The surface this antibody Fv covers is a patch of helices, loops and a short stretch of strand on a DUF3052 domain-containing protein from unclassified Betaproteobacteria. Aspartates dot the patch, mixed with hydrophobic and basic side chains. All structures and binding outcomes here come from computed models of the complex, not from measurements.

Target: MRVLALNPPAHFRALLADAPADLVWLARVAPFDCAVAFADSAKELRAIFTKLEPKLTQDGMIWIAWPKKAAATKTDLHENLVRDIGLDADLVDIKVCAIDSTWSGLKFVRRVRDRVKS

Starting design: VH: QVQLQQSGPELVRPGVSVKISCKGSGYILSKGGLHWVKQSHAESLEWIGVIYIRVGRTNYNQKFKDKATMTVDISSSTAYLELARLTSEDSAIYYCARLISPLTDEGYWGQGTLVTVSS VL: DIVMTQTPKFLLVSAGDKVTITCKASQSVGEFVTWYQQKPGQSPKLLIYYASERYAGVPDRFTGSGYGTDFTFTISTVQAEDLAVYFCQQYWNSPYTFGGGTKVEIK

Computed backbone of the complex, before any changes:
Amino acid sequence: MRVLALNPPAHFRALLADAPADLVWLARVAPFDCAVAFADSAKELRAIFTKLEPKLTQDGMIWIAWPKKAAATKTDLHENLVRDIGLDADLVDIKVCAIDSTWSGLKFVRRVRDRVKS
Amino acid sequence: QVQLQQSGPELVRPGVSVKISCKGSGYILSKGGLHWVKQSHAESLEWIGVIYIRVGRTNYNQKFKDKATMTVDISSSTAYLELARLTSEDSAIYYCARLISPLTDEGYWGQGTLVTVSS
Amino acid sequence: DIVMTQTPKFLLVSAGDKVTITCKASQSVGEFVTWYQQKPGQSPKLLIYYASERYAGVPDRFTGSGYGTDFTFTISTVQAEDLAVYFCQQYWNSPYTFGGGTKVEIK
């Protein structure tokens, strides 16, 4: 599984030390199976989708992480806005969760009917 | 030369339905969201909703949920707005529009379709 | 629904005058405000997005500013061709509501 991390906070990089050894971490944007992208503005998030969507594999996923309202980092992002930006990038959200005490996450995938005919 | 071309004016009686088309050129209707807007008067614009073309999802202004139905035919690059059970309050100009999005920094509006509901 | 209160409703000005239009949102919308120009018989045209970003090809006399609830659109030196109705729209959260419009006429 090829994995890409964009803008990860220091705490997230520490958690990567416990990651499964069979993951291949990409140093730069290339075709990927899984991405985790951290964003604290809608402008940044739009740029992230523009960069990542063309490189997402047919069965791959993109996790978007944004600061919770209680977090010290201020953001113009909220769940419905993150969802709308992802839908506008032709991806569907299939799971929301708290990534940790600071970050909310939303998982995006290609719609199944869009995968086979690339 | 990306543009949105809408169907012509409609003059209809109360109680019928009308279906407005919006044909996109180039890639404009191959991805992202397409919005519909109602203009009742020169200074009255109302957002009807958005259809996300590839994923097939819709988000309607609750005010229009029982009035309007948005669809798209990707193969013909044509989007549709159907208005049901027309009354004189539905007389307006209806626009399709591409708004600013993550995949495009372009904002294009169709030329508008005048719907007149005669008494 | 987020209410966008746009003022004034009408301006009669001379060529060369400064035009100032405001929109006030009923709750914070961050920078997610667009400004449109609609000339008589035409569809709306995008002028400003993200509150202050000028769309490609829009003359420098058109500017926007604001964040949160209070937004301002300015035409620094109005020209005869600027006769139009101007609208703000928030796109922070659906429904993506418009202001009530400002009709600008030139003497």
């Amino acid at each position: 599984m090829r994995v890409l991390a964009l803008n990860p906070p220091a705490h997230f990089r520490a958690l990567l030390a416990d990651a499964p050894a069979d993951l291949v971490w990409l140093a730069r944007v290339a075709p990927f199976d899984c991405a985790v992208a951290f964003a604290d503005s809608a402008k940044e998030l739009r740029a992230i989708f523009t960069k990542l969507e063309p490189k997402l594999t047919q069965d791959g996923m993109i996790w978007i992480a944004w600061p919770k309202k209680a977090a010290a980092t201020k953001t113009d992002l909220h769940e419905n806005l993150v969802r709308d930006i992802g839908l506008d990038a032709d991806l569907v959200d299939i799971k929301v969760c708290a990534i940790d005490s600071t970050w909310s996450g939303l998982k995006f995938v290609r719609r199944v009917r869009d995968r086979v005919k690339s | 030369q990306v543009q949105l071309q809408q169907s012509g004016p409609e003059l209809v009686r109360p109680g019928v339905s009308v279906k407005i088309s919006c044909k996109g050129s180039g890639y404009i209707l191959s991805k992202g969201g397409l919005h519909w807007v109602k203009q009742s008067h020169a200074e009255s614009l109302e957002w009807i909703g958005v259809i996300y073309i590839r994923v097939g999802r819709t988000n309607y202004n609750q005010k229009f949920k029982d009035k309007a139905t948005m669809t798209v035919d990707i193969s013909s690059s044509t989007a549709y707005l159907e208005l049901a059970r027309l009354t004189s309050e539905d007389s307006a100009i209806y626009y399709c529009a591409r708004l600013i999005s993550p995949l495009t920094d372009e904002g294009y509006w169709g030329q508008g379709t005048l719907v007149t509901v005669s008494s | 629904d987020i209410v966008m209160t746009q003022t004034p409703k009408f301006l009669l000005v001379s060529a060369g005058d400064k035009v100032t239009i405001t929109c006030k949102a009923s709750q914070s919308v961050g920078e997610f405000v667009t400004w449109y120009q609609q000339k008589p018989g035409q569809s709306p045209k995008l002028l400003i997005y993200y509150a202050s970003e000028r769309y490609a090809g829009v003359p420098d006399r058109f500017t926007g500013s604001g964040y949160g609830t209070d937004f301002t659109f300015t035409i620094s030196t109005v020209q005869a061709e600027d006769l139009a109705v101007y609208f703000c729209q928030q796109y922070w959260n659906s429904p993506y509501t418009f202001g009530g419009g400002t009709k600008v006429e030139i003497k």

Heavy-chain residues carry the prefix H:, light-chain residues L:, and target residues none. Numbering runs sequentially along each chain. Each candidate is built from and compared with the baseline, the best design so far.

## Candidate 1: Two light-chain tyrosines

What happens with L:Y50→F in CDR-L2 and L:Y96→M in CDR-L3?

Result: Computed binding goes down. In the baseline, L:Y50 hydrogen-bonds to R46 and L:Y96 to D84. Neither replacement has a hydroxyl, so losing those bonds is a plausible cause. The candidate cannot be placed reliably on the target, leaving its new contacts unknown.

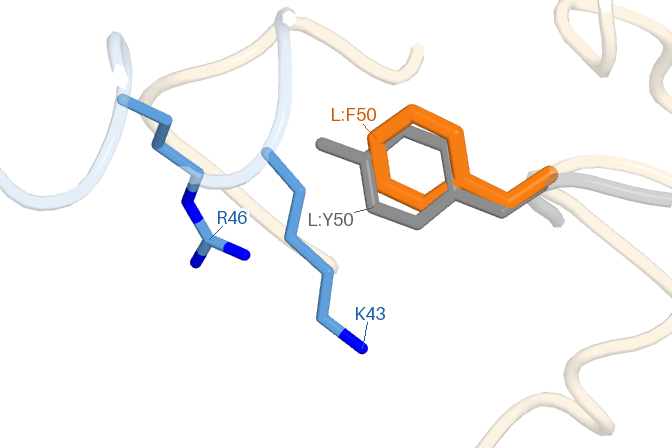
L:Y50→F beside K43 and R46, with the old side chain gray, the new one orange and target residues blue. Each close-up shows one of several predicted models, with close polar atoms joined by dashes; some don't hold up in repeat predictions, and the text doesn't count them.

## Candidate 2: A pair of glycines

How does the design respond to H:P102→G in CDR-H3 together with L:Y50→G?

Result: Predicted affinity falls. H:P102 rests against R46, I85 and D88, and its backbone hydrogen-bonds to T50. Glycine removes the proline ring and may loosen the loop, while the other mutation removes the tyrosine that bonds to R46. With no dependable model of the complex, either could be responsible.

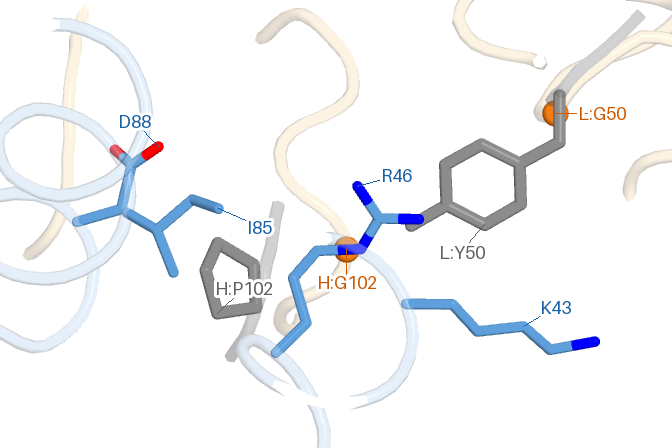
H:P102→G and L:Y50→G with K43, R46, I85 and D88.

## Candidate 3: The CDR-H2 arginines

What comes of swapping charges for amides with H:R54→Q and H:R57→N?

Result: The candidate underperforms in silico. H:R54 lies against D90, while H:R57 lies along L87 and forms a salt bridge with D93. Shorter, neutral side chains probably suit this acidic stretch less well, though the new binding geometry is uncertain.

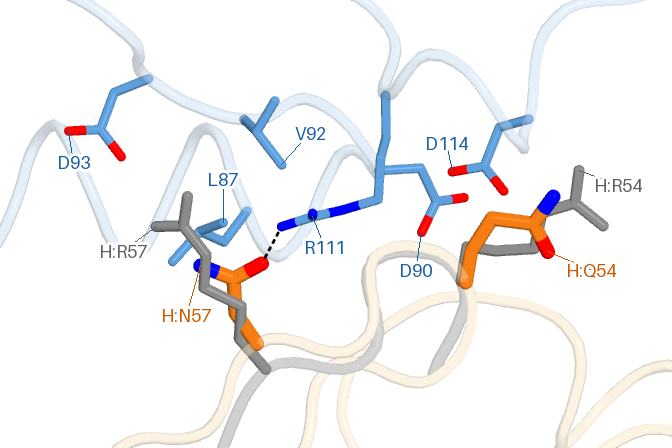
H:R54→Q and H:R57→N among L87, D90, V92, D93, R111 and D114.

## Candidate 4: Heavy-chain glycines

What is the effect of H:G33→T in CDR-H1 and H:G56→Q in CDR-H2?

Result: This is a poorer predicted binder. The backbone of H:G33 hydrogen-bonds to D88, and H:G56 only grazes R111. Added side chains could crowd the interface or disfavor loop shapes that glycine allows, but no trustworthy placement emerges to check either idea.

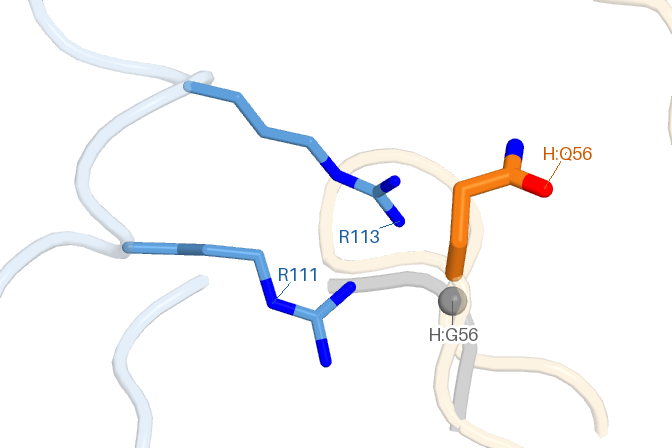
H:G56→Q near R111 and R113.

## Candidate 5: An aromatic at H:57

How does H:R57→Y fare on its own?

Result: Computed binding drops. Tyrosine could in principle cover L87 as the arginine does, but it cannot form a salt bridge with D93. Its position is unresolved, so the importance of that charge pair is an inference, consistent with candidate 3.

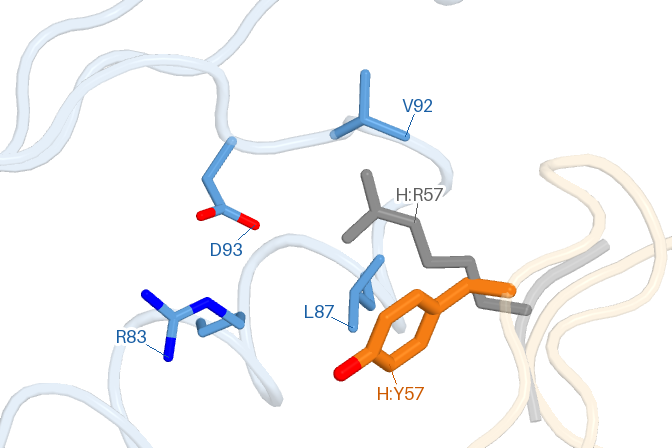
H:R57→Y with R83, L87, V92 and D93.

## Candidate 6: A smaller residue in CDR-L3

What does L:Y91→V do?

Result: Predicted affinity declines. L:Y91 makes only glancing contact with L81, and the variant has no reliable docked structure, so the contacts do not explain this. The ring might support neighboring loops.

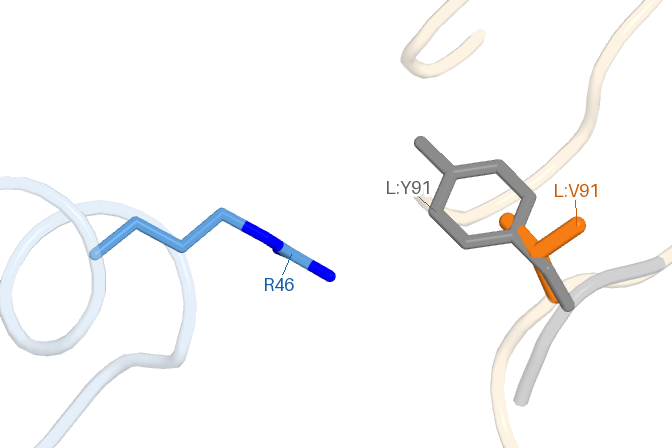
L:Y91→V near R46.

## Candidate 7: Serines in both CDR3 loops

What follows from H:S101→Y and L:S94→K?

Result: Computed binding goes up. H:S101 touched and hydrogen-bonded to D88, whereas the larger tyrosine lies against D84 and I85. L:S94 had no lasting target contact, but lysine reaches D84 and forms a salt bridge. Meanwhile, L:Y96 loses its hydrogen bond to D84.

The new packing and charge pairing appear to outweigh the lost bonds, although their shares cannot be separated. Both mutations enter the baseline.

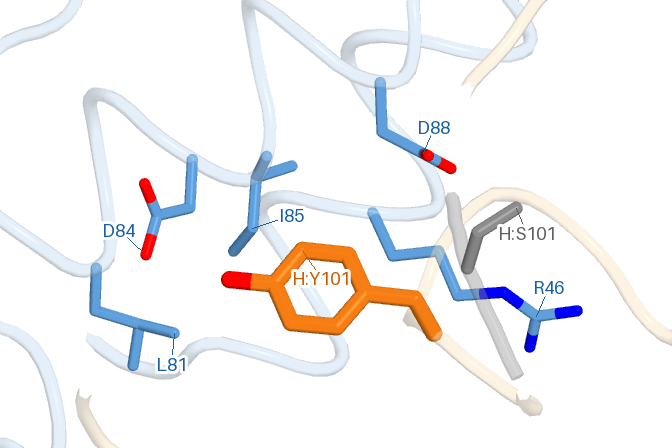
H:S101→Y with R46, L81, D84, I85 and D88.

## Candidate 8: Threonine at H:54

Where does H:R54→T leave the design?

Result: It underperforms the new baseline in silico. Arginine offers a long, positive side chain next to D90, and threonine is short and neutral. The modeled placement is doubtful, but a need for reach or charge would fit both this and the earlier glutamine.

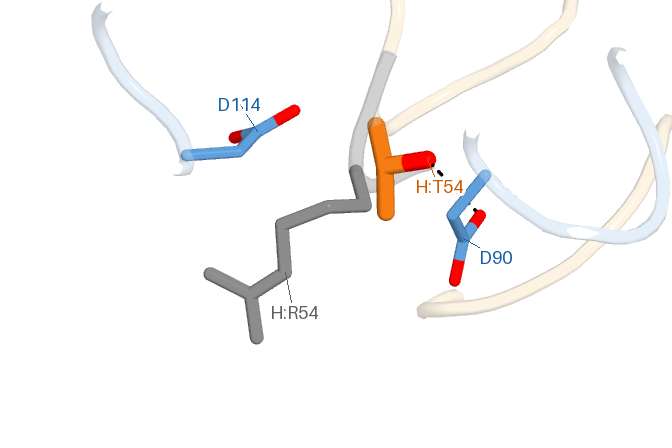
H:R54→T near D90 and D114.

## Candidate 9: Tyrosine and leucine in CDR-H2

What if H:R57→Y is paired with H:N59→L?

Result: Predicted affinity falls sharply. In this baseline, H:R57 sits near the like-charged R83 but still contacts L87 and pairs with D93. Removing the charge probably costs more than it relieves. H:N59 has no persistent target contact, and no credible complex shows what leucine does. Because the baseline has changed since candidate 5, the steeper fall cannot be pinned on leucine.

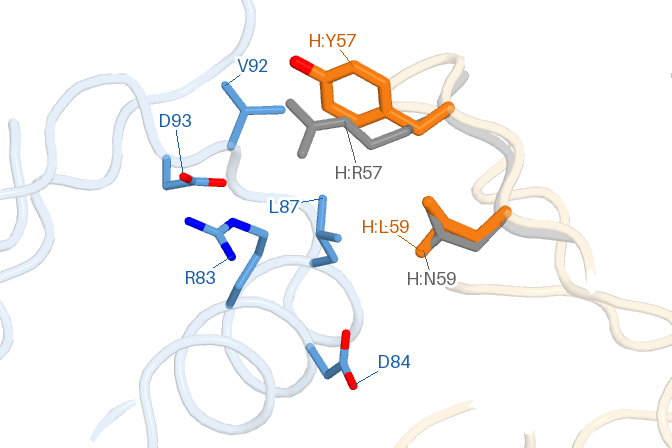
H:R57→Y and H:N59→L with R83, D84, L87, V92 and D93.

## Candidate 10: Rings at H:52 and H:55

How do H:Y52→F and H:V55→W perform together?

Result: The candidate is a much poorer predicted binder. H:Y52 covers L87 and D88. H:V55 nestles against D90, L91 and V92, with backbone hydrogen bonds to R111 and R113. Tryptophan may be too bulky there, or the tyrosine hydroxyl may matter. The model settles on no convincing arrangement that would distinguish the two.

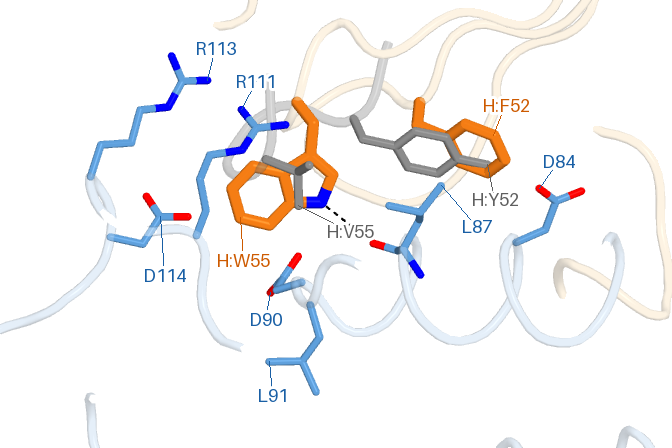
H:Y52→F and H:V55→W with D84, L87, D90, L91, R111, R113 and D114.

## Candidate 11: Methionine and tryptophan

What changes with H:L103→M in CDR-H3 and L:Y50→W?

Result: Predicted affinity rises. Methionine touches the same residues as leucine: R46, F49, I85, D88 and A89. Tryptophan leans on K43, as tyrosine does in this baseline. Unchanged partners leave the gain unexplained, though a flexible methionine or a broader ring might fit more closely. Both mutations are carried forward.

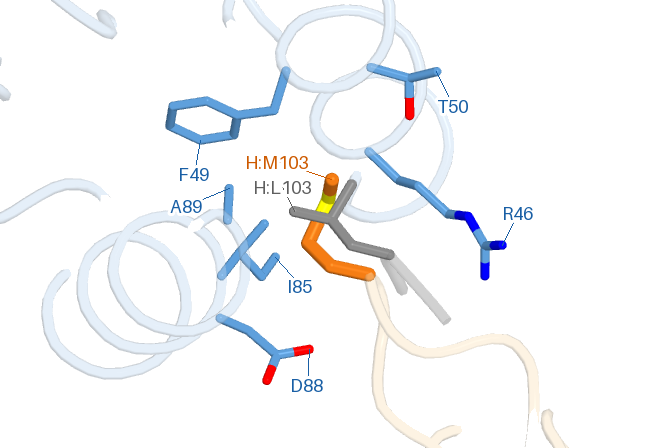
H:L103→M among R46, F49, T50, I85, D88 and A89.

## Candidate 12: Lysine at H:52

What happens when H:Y52→K brings a positive charge near the aspartates?

Result: Computed binding goes down steeply. The tyrosine lies over L87 as well as D88, and a slender lysine probably cannot replace that broad contact, even with an acid nearby. Where the lysine ends up is unclear.

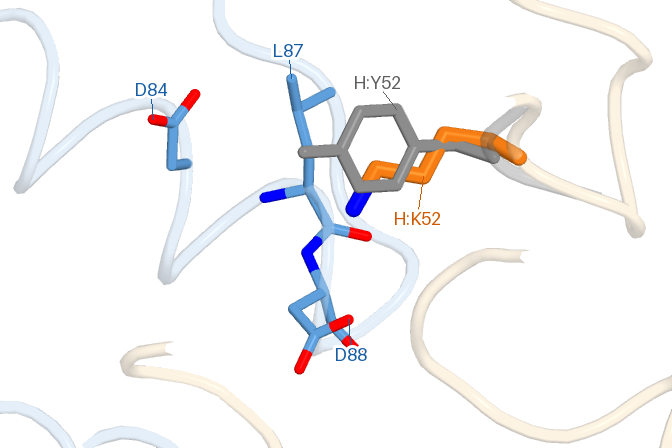
H:Y52→K laid onto the earlier design's pose, with D84, L87 and D88.

## Candidate 13: Phenylalanine in CDR-L1

What is the outcome of L:G30→F?

Result: The candidate outperforms the baseline in silico by a wide margin. Glycine made no sustained contact, while phenylalanine settles against T75 and D76 in a target loop.

Other contacts shift too. L:W92 trades its packing on D76 for a hydrogen bond to that residue's backbone, H:Y101 gains packing against D84 and D88, and L:K94 loses packing against D84 while keeping its salt bridge. This lone mutation earns the credit, probably by covering more surface and adjusting the overall fit. It joins the baseline.

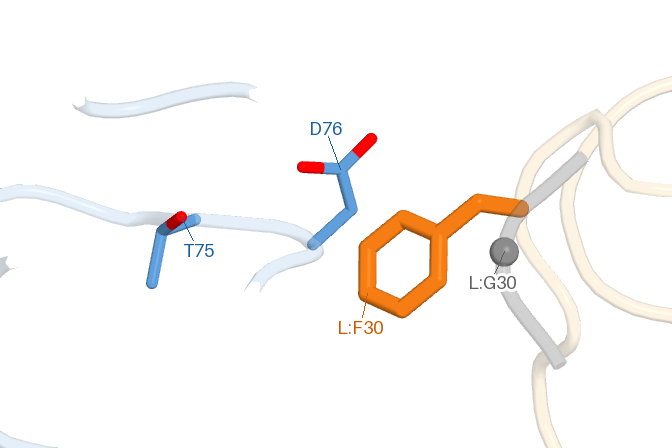
L:G30→F beside T75 and D76.

## Candidate 14: Lysine and valine in CDR-H2

How does H:Y52→K behave alongside H:G56→V?

Result: Predicted affinity drops a long way. Lysine forms a salt bridge with D90 but gives up the tyrosine's contacts with L87 and D88. Valine loses the glycine's faint touch on R111. The backbone hydrogen bonds from H:G32 to D90 and from H:V55 to R111 disappear, as does H:V55's packing against D90.

The new charge pair apparently cannot repay these losses. Lysine alone was already costly, so valine's contribution is uncertain.

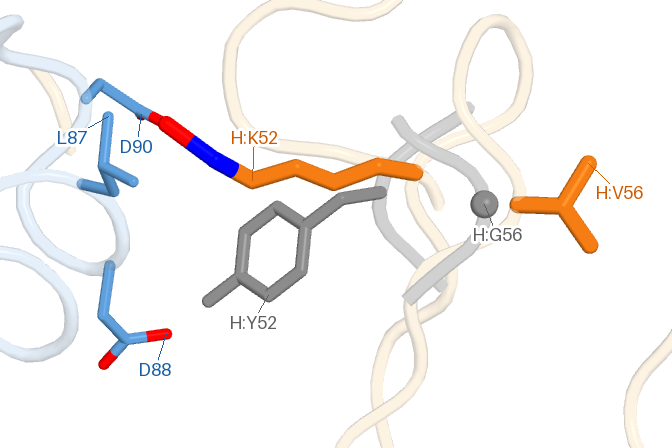
H:Y52→K and H:G56→V with L87, D88 and D90, the old binder laid onto the new pose.

## The resulting design

The best design is candidate 13, which carries H:S101→Y, H:L103→M, L:G30→F, L:Y50→W and L:S94→K. It is a far better predicted binder than the start, and its interface is modeled with confidence.

Final design: VH: QVQLQQSGPELVRPGVSVKISCKGSGYILSKGGLHWVKQSHAESLEWIGVIYIRVGRTNYNQKFKDKATMTVDISSSTAYLELARLTSEDSAIYYCARLIYPMTDEGYWGQGTLVTVSS VL: DIVMTQTPKFLLVSAGDKVTITCKASQSVFEFVTWYQQKPGQSPKLLIYWASERYAGVPDRFTGSGYGTDFTFTISTVQAEDLAVYFCQQYWNKPYTFGGGTKVEIK

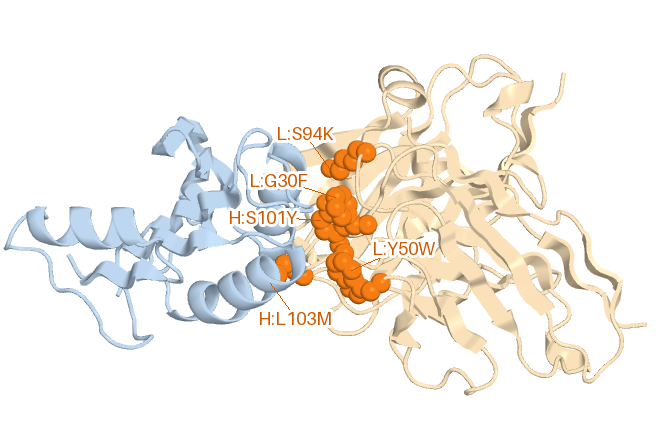
The whole final complex, with the target pale blue, the binder pale orange and side chains that differ from the start as orange spheres.

## What this target wants

In CDR-H2, the predictions favor keeping H:Y52 over L87 and D88, compact H:V55 against D90 through V92, and long, positive side chains at H:54 and H:57 beside D90 and D93.

In CDR-H3, they favor aromatic H:Y101, rigid H:P102 and hydrophobic H:M103 against the helical surface around I85. In the final model, H:T104 also hydrogen-bonds to D88 and H:D105 pairs with R46.

On the light chain, they favor aromatics at L:30, L:32 and L:92 around the loop from T75 to H78, with positive L:K94 facing D84. The clearest single gain comes from L:F30, whereas H:Y101, L:K94, H:M103 and L:W50 were tested only in pairs.

The predictions argue against neutralizing either CDR-H2 arginine, shrinking L:Y91 to valine or placing lysine at H:52. Replacing H:G33 or H:G56, or enlarging H:V55, also looks risky, though that evidence comes from paired mutations. On this aspartate-rich surface, positive charge appears most useful where it adds to existing packing without displacing it.